Client: The target is a DUF2383 domain-containing protein from Planctomycetota, and the binder is a nanobody.

Target sequence: MAIVTVEDVLECAERFEQMLAAYYGELSEHAAREGVRMLTDYMSRHRVRILEALDKLSCEQVDRTRSVPLRYGPHVADHTCFEGVTLSPDSDAADVLDAAVNFDECLVRLYRQVLQQDVEEDVKELFESLLHAEQRDEIELKKIKAMDYF

Starting nanobody: QVQLVESGGGLVQAGDSLRLSCAASGRTYGIYTTAWFRQAPGKEREFVAAISLFFGFPYYADSVRGRFTISKDNAKNTVNLRMNSLKSEDTAIYYCAANTNPLRPGVSKEEDYDYWGQGTQVTVSS

The two are predicted to dock like this:
Amino acid sequence: MAIVTVEDVLECAERFEQMLAAYYGELSEHAAREGVRMLTDYMSRHRVRILEALDKLSCEQVDRTRSVPLRYGPHVADHTCFEGVTLSPDSDAADVLDAAVNFDECLVRLYRQVLQQDVEEDVKELFESLLHAEQRDEIELKKIKAMDYF
Amino acid sequence: QVQLVESGGGLVQAGDSLRLSCAASGRTYGIYTTAWFRQAPGKEREFVAAISLFFGFPYYADSVRGRFTISKDNAKNTVNLRMNSLKSEDTAIYYCAANTNPLRPGVSKEEDYDYWGQGTQVTVSS
């Protein structure tokens, strides 16, 4: 399909959340440091909860809102967001938290690209809600890192 | 909506090496684990090896550890199984399988995999 819709963006975000949950889960199984294993296990479950909330929010939209075409397609949050991340089983908690901030910023950029277009109020309200949730998560991650719990 | 195609099977002699390839197409970005299973005549299908998406961690059945190597080529969307020091006991149909559920933790059971290839025959003669 040549036209990108609100539904396509929501599906892209859901796919990205699935990738994040799997990424953290995979690292949690193999991380050398117990604190990192626990942190990444928490982060994996956290992205699952976000995915569930996003799926529910997406299903609650009326068909008209989901079908709204976008003037131009936003950049997809996908493998390119992972290319700048250099985590390994030997990474420490600070590295993991930096990567997590980077992933949140990918979703922030995705949602901002929708909001930068001339979109109707229902679409604007939806993506402002999504954007604010990711920004709050990013702030929390930075606070955790600053407290140096690891 | 993932398709898996195995290749590289054939007839070889004991002690030989063989390389199997599993080509994935469709929604390949949704594959979190790719595995090889095998089924010998009259036996149940058994786990051989698996490889994870993001960090490429390999997993092996005890019967093949040290002889088989699983690897992936992200550019070609392929997962390869290099089989060295083949034995007659390795004779089987080899199946490629893919797990597309990011929340599934296991790698070694058939129920861990959603999509399956048609299989490729490997026959090791003495």
């Amino acid at each position: 399909m040549a036209i990108v819709t609100v539904e396509d963006v929501l599906e892209c975000a859901e796919r990205f959340e699935q990738m994040l949950a799997a990424y953290y889960g995979e690292l949690s199984e193999h991380a050398a440091r117990e604190g990192v294993r626990m942190l990444t296990d928490y982060m994996s479950r956290h992205r699952v909860r976000i995915l569930e909330a996003l799926d529910k929010l997406s299903c609650e939209q009326v068909d008209r809102t989901r079908s709204v075409p976008l003037r131009y397609g936003p950049h997809v949050a996908d493998h390119t967001c992972f290319e700048g991340v250099t985590l390994s089983p030997d990474s420490d908690a600070a590295d993991v938290l930096d990567a997590a901030v980077n992933f949140d910023e990918c979703l922030v950029r995705l949602y901002r690209q929708v909001l930068q277009q001339d979109v109707e109020e229902d679409v604007k309200e939806l993506f402002e809600s999504l954007l604010h949730a990711e920004q709050r998560d990013e702030i929390e991650l930075k606070k955790i890192k600053a407290m140096d719990y690891f | 909506q993932v398709q898996l195609v195995e290749s590289g099977g054939g007839l070889v002699q004991a002690g030989d090496s063989l390389r199997l390839s599993c080509a994935a197409s469709g929604r390949t970005y949704g594959i979190y684990t790719t595995a090889w299973f095998r089924q010998a005549p009259g036996k149940e299908r058994e786990f051989v090896a698996a490889i994870s998406l993001f960090f490429g961690f390999p997993y092996y059945a005890d019967s093949v550890r040290g002889r088989f190597t699983i690897s992936k080529d992200n550019a070609k969307n392929t997962v390869n199984l290099r089989m060295n020091s083949l034995k007659s006991e390795d004779t089987a149909i080899y199946y490629c399988a893919a797990n597309t559920n990011p929340l599934r933790p296991g790698v070694s059971k058939e129920e861990d995999y959603d999509y399956w290839g048609q299989g490729t025959q490997v026959t090791v003669s003495s």

How does it sit?

Consultant: All structures and binding changes here are model predictions, not observations. Numbering runs sequentially along each chain. The nanobody lies against a mostly helical surface. In CDR2, S52, F54, F55 and F57 surround target E26, and Y59 meets target H30. CDR1's Y29 and Y32 touch target R15 and A22, while CDR3's P102 and L103 touch target Q18 and V48.

Client: Binder F57 rests on target E26, H30 and P89. What does F57Q do?

Consultant: It brings a large predicted loss. Glutamine keeps only H30, and binder P102 leaves target Q18. A flexible amide probably cannot cover this patch as a flat ring does.

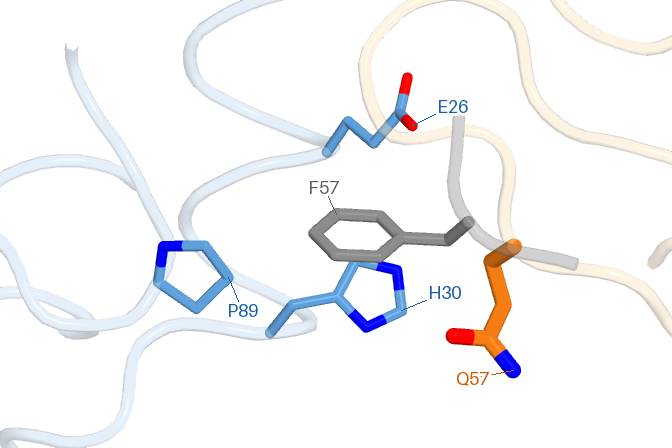
F57Q beside target E26, H30 and P89, with the old side chain gray, the new orange and target residues blue. These views use one predicted model apiece and draw its polar contacts as dashes; the description keeps to bonds found in a majority of the models.

Client: And Y59W? That tyrosine packs against target H30 and hydrogen-bonds to it.

Consultant: Predicted binding is weaker. Tryptophan only grazes target E29 and H30 and loses the hydrogen bond, suggesting the larger ring fits poorly.

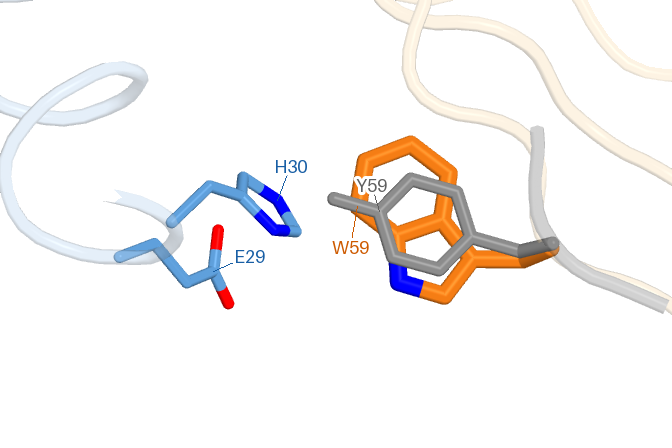
Y59W with target E29 and H30.

Client: P105 in CDR3 has no consistent contact with the target. What about P105R?

Consultant: The predicted effect is positive, and this becomes the baseline. Arginine forms a salt bridge with target D41 and a hydrogen bond to S44. Its length and charge seem to recruit a polar patch that proline leaves unused.

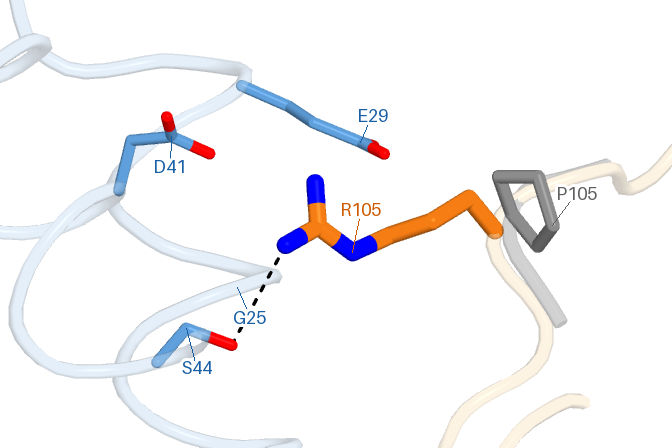
P105R with target G25, E29, D41 and S44.

Client: Take L53I with Y59F. L53's backbone bonds to target E26, and Y59 now hydrogen-bonds to both target E29 and H30.

Consultant: Predicted binding is about the same, so the baseline stays. Isoleucine keeps the backbone bond, and phenylalanine lies on H30 without the hydrogen bonds. The hydroxyl may be dispensable, though new contacts from binder Y32 to target G25 and E26 could mask a cost.

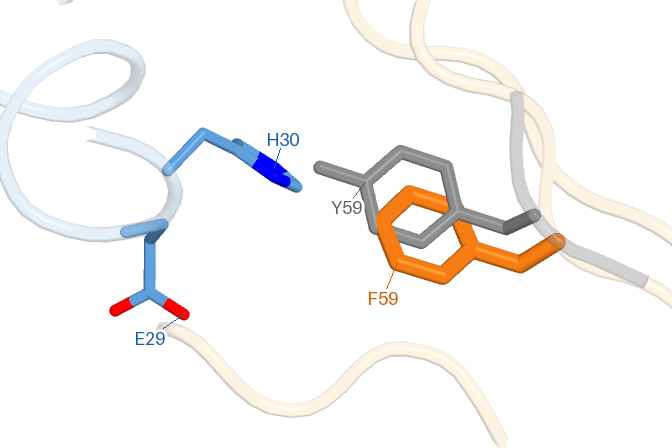
Y59F with target E29 and H30.

Client: What if R105Y replaces the arginine bonded to target D41 and S44?

Consultant: That design is less likely to bind, by the model. Tyrosine keeps the S44 bond and touches target G25, but loses the salt bridge, which points to charge as arginine's advantage.

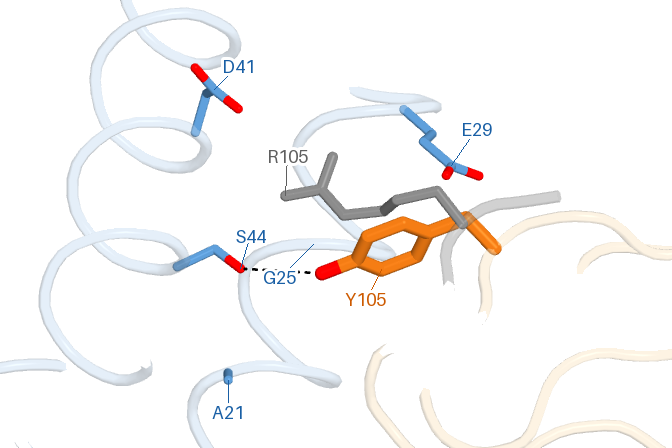
R105Y with target A21, G25, E29, D41 and S44.

Client: Binder F55 nestles against target Y23, E26, L27 and L87. How does F55M fare?

Consultant: It gives a predicted loss. Methionine retains E26, including the backbone bond, and L27, but not Y23 or L87. Being hydrophobic is apparently insufficient without the ring's breadth.

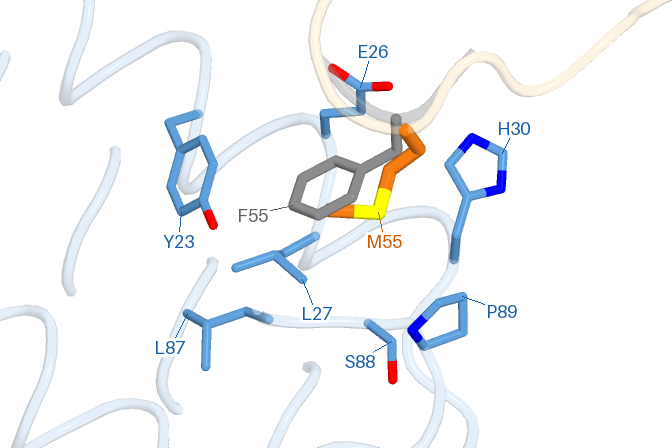
F55M with target Y23, E26, L27, H30 and L87 through P89.

Client: Consider F54W with F57S. F54 touches target M19, A22, Y23, E26 and F82, while F57 covers E26, H30 and P89.

Consultant: The predicted effect is negative. Tryptophan keeps all of F54's partners, whereas serine makes just a hydrogen bond to H30. Lost packing at 57 is a plausible cause, but this design cannot separate the mutations.

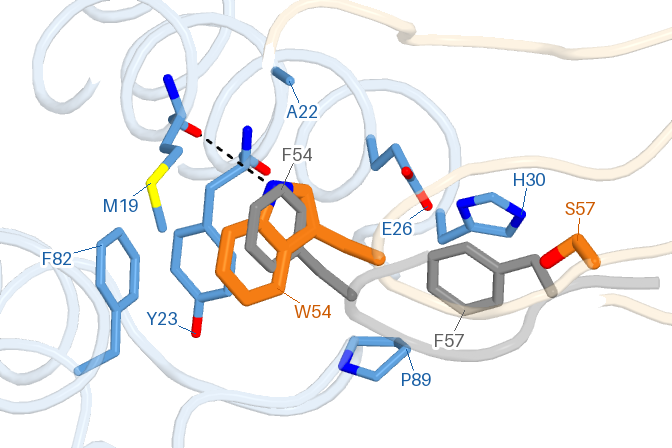
F54W and F57S with target M19, A22, Y23, E26, H30, F82 and P89.

Client: What about F57H, over that same E26, H30 and P89 patch?

Consultant: There is essentially no predicted change, and F57 stays. Histidine packs only against target H30, as glutamine does, so contacts don't explain their different outcomes. A flat ring may itself help.

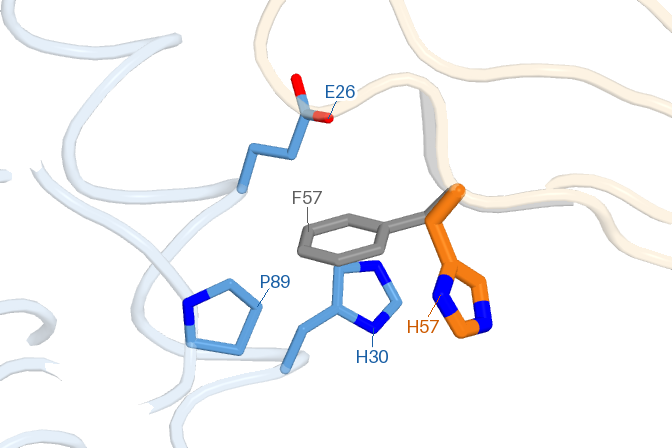
F57H with target E26, H30 and P89.

Client: Binder L53 meets target E26 through its backbone. What comes of L53Q?

Consultant: A predicted gain, which makes it the baseline. Glutamine keeps that bond and adds no contact itself, while binder Y32 settles onto target G25 and E26. The effect may be indirect, but Y32 gains similar contacts in the neutral L53I and Y59F design, so the cause is unclear.

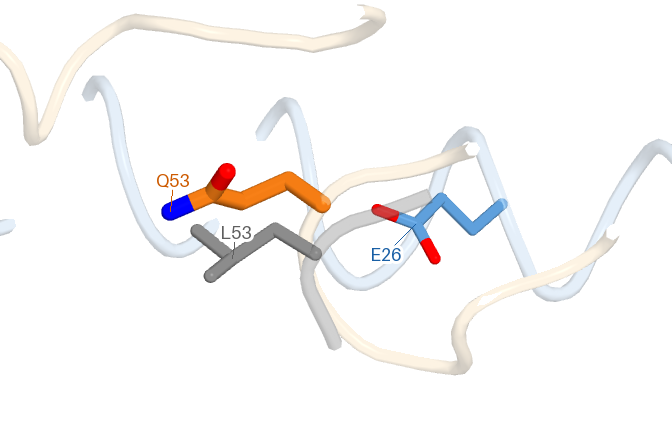
L53Q with target E26.

Client: Now T33A with F55G. T33 in CDR1 has no regular target partner, and F55 lies on target Y23, E26 and L27.

Consultant: This design is far less likely to bind, by the model, which finds no reliable placement for it. Removing the ring is the natural suspect, although two residues change together.

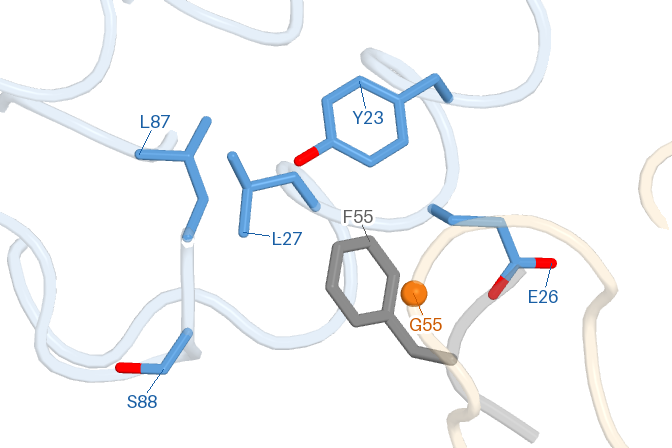
F55G with target Y23, E26, L27, L87 and S88.

Client: And F55G with F54I, replacing the neighboring ring that spans target M19, A22, Y23, E26 and F82?

Consultant: Predicted binding is much weaker. The nanobody shifts, isoleucine retains only M19, Y23 and F82, and glycine hardly reaches Y23 or E26. Both backbone bonds to E26 disappear, suggesting that one or both rings hold the loop in position.

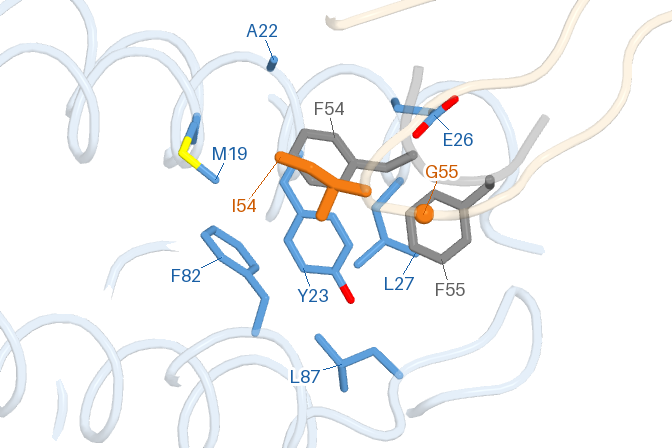
F54I and F55G with target M19, A22, Y23, E26, L27, F82 and L87.

Client: Binder Y32 sits on target A22, G25 and E26 and hydrogen-bonds to G25's backbone. Does Y32F matter?

Consultant: The predicted effect is neutral, so tyrosine remains. Phenylalanine preserves the packing without the bond, implying that the hydroxyl contributes little here.

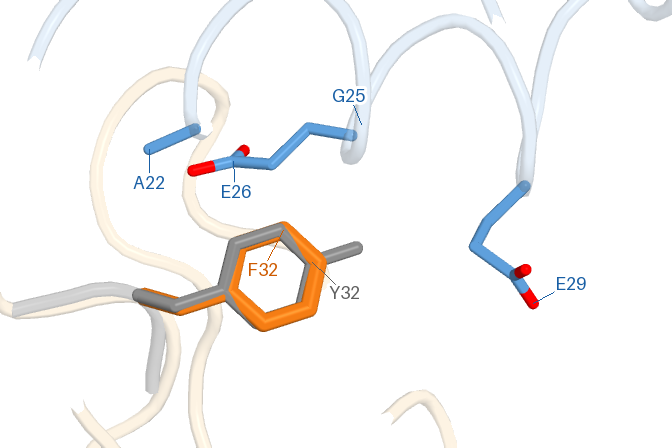
Y32F with target A22, G25, E26 and E29.

Client: How about F57W, where phenylalanine still touches target E26, H30 and P89?

Consultant: Predicted binding holds roughly level, and the baseline is unchanged. Tryptophan covers H30 and P89 but not E26. The site seems to accept rings of different sizes.

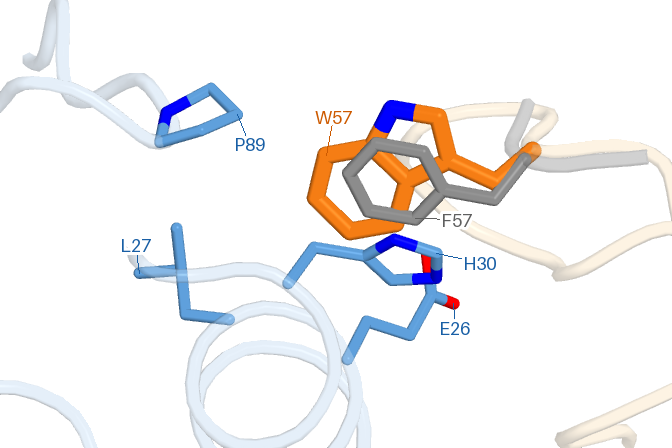
F57W with target E26, L27, H30 and P89.

Client: And F57S alone, at the same patch?

Consultant: That is a predicted loss. Serine touches and hydrogen-bonds to target H30, but gives up E26 and P89, and binder Y59 stops packing on H30. This mutation could therefore account for the earlier result with F54W.

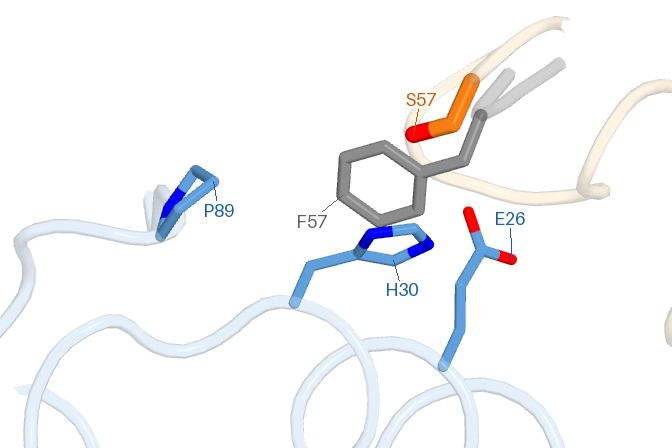
F57S with target E26, H30 and P89.

Client: What about F55G alone, taking the ring off target Y23, E26 and L27?

Consultant: The predicted effect is strongly negative, with no trustworthy bound arrangement. Glycine removes the packing and probably loosens the loop. It could explain both double mutants containing it, so they say little about T33A or F54I.

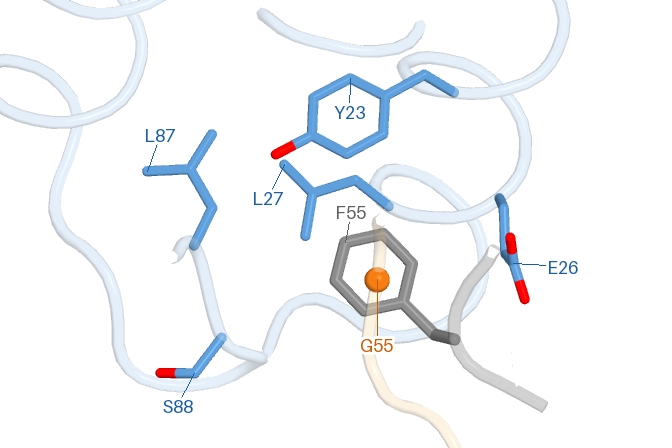
F55G with target Y23, E26, L27, L87 and S88.

Client: Suppose we combine T33R and S52T. T33 lacks a stable contact, and S52 touches and hydrogen-bonds to target E26.

Consultant: Predicted binding is stronger, and both mutations enter the baseline. Threonine keeps serine's contacts, and arginine forms a salt bridge with target E29. Binder Y32 also engages E29, while binder R105 gives up a bridge it has been making there. The new charge pair may help, but neither mutation is isolated.

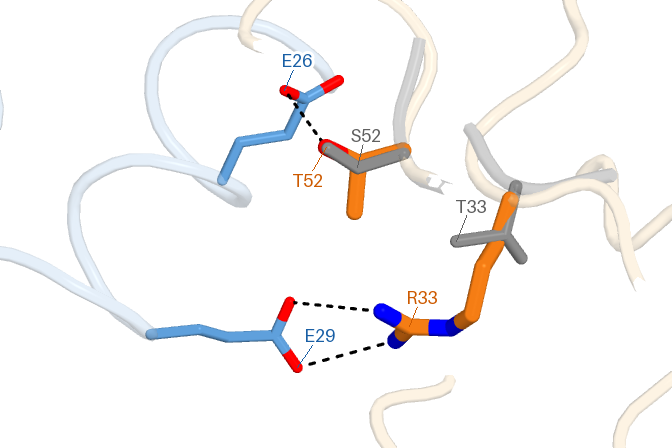
S52T and T33R with target E26 and E29.

Client: What happens with R33Y, replacing the arginine paired with target E29?

Consultant: The design is less likely to bind, by the model. Tyrosine merely brushes E29, and binder Y32 loses hold of it, although R105 resumes its bridge. That supports a role for positive charge at 33, without settling what S52T contributes.

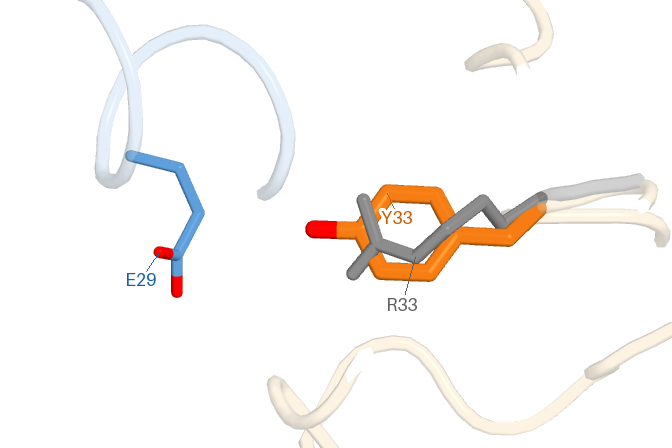
R33Y with target E29.

Client: Which design is best overall?

Consultant: The one carrying T33R, S52T, L53Q and P105R. It shows a large predicted gain over the start, and its modelled interface is confident.

Its sequence: QVQLVESGGGLVQAGDSLRLSCAASGRTYGIYRTAWFRQAPGKEREFVAAITQFFGFPYYADSVRGRFTISKDNAKNTVNLRMNSLKSEDTAIYYCAANTNPLRRGVSKEEDYDYWGQGTQVTVSS

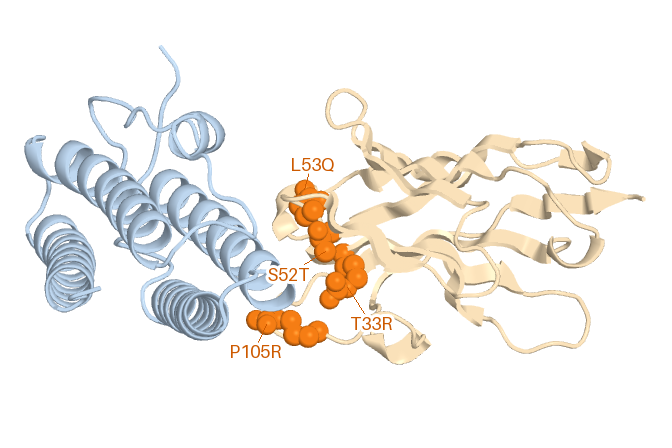
The final complex, with the target pale blue, the binder pale orange and side chains that differ from the start as orange spheres.

Client: So what does this target want from a binder?

Consultant: The predictions favor an aromatic CDR2 loop around target E26, held by hydrogen bonds from binder positions 52 through 55. Binder F55, against target Y23 and L27, is the clearest requirement. F54 covers the hydrophobic patch at target M19, Y23 and F82, though no design changes it alone. Position 57 prefers a ring beside target H30, whether phenylalanine, histidine or tryptophan. Rings at binder 32 and 59 seem to tolerate losing their hydroxyls.

Around that core, the model favors arginines at binder 33 and 105, facing target E29 and D41, and glutamine at 53 for uncertain reasons. It argues against glycine or methionine at 55, glutamine or serine at 57, tryptophan at 59, and trading either arginine for tyrosine.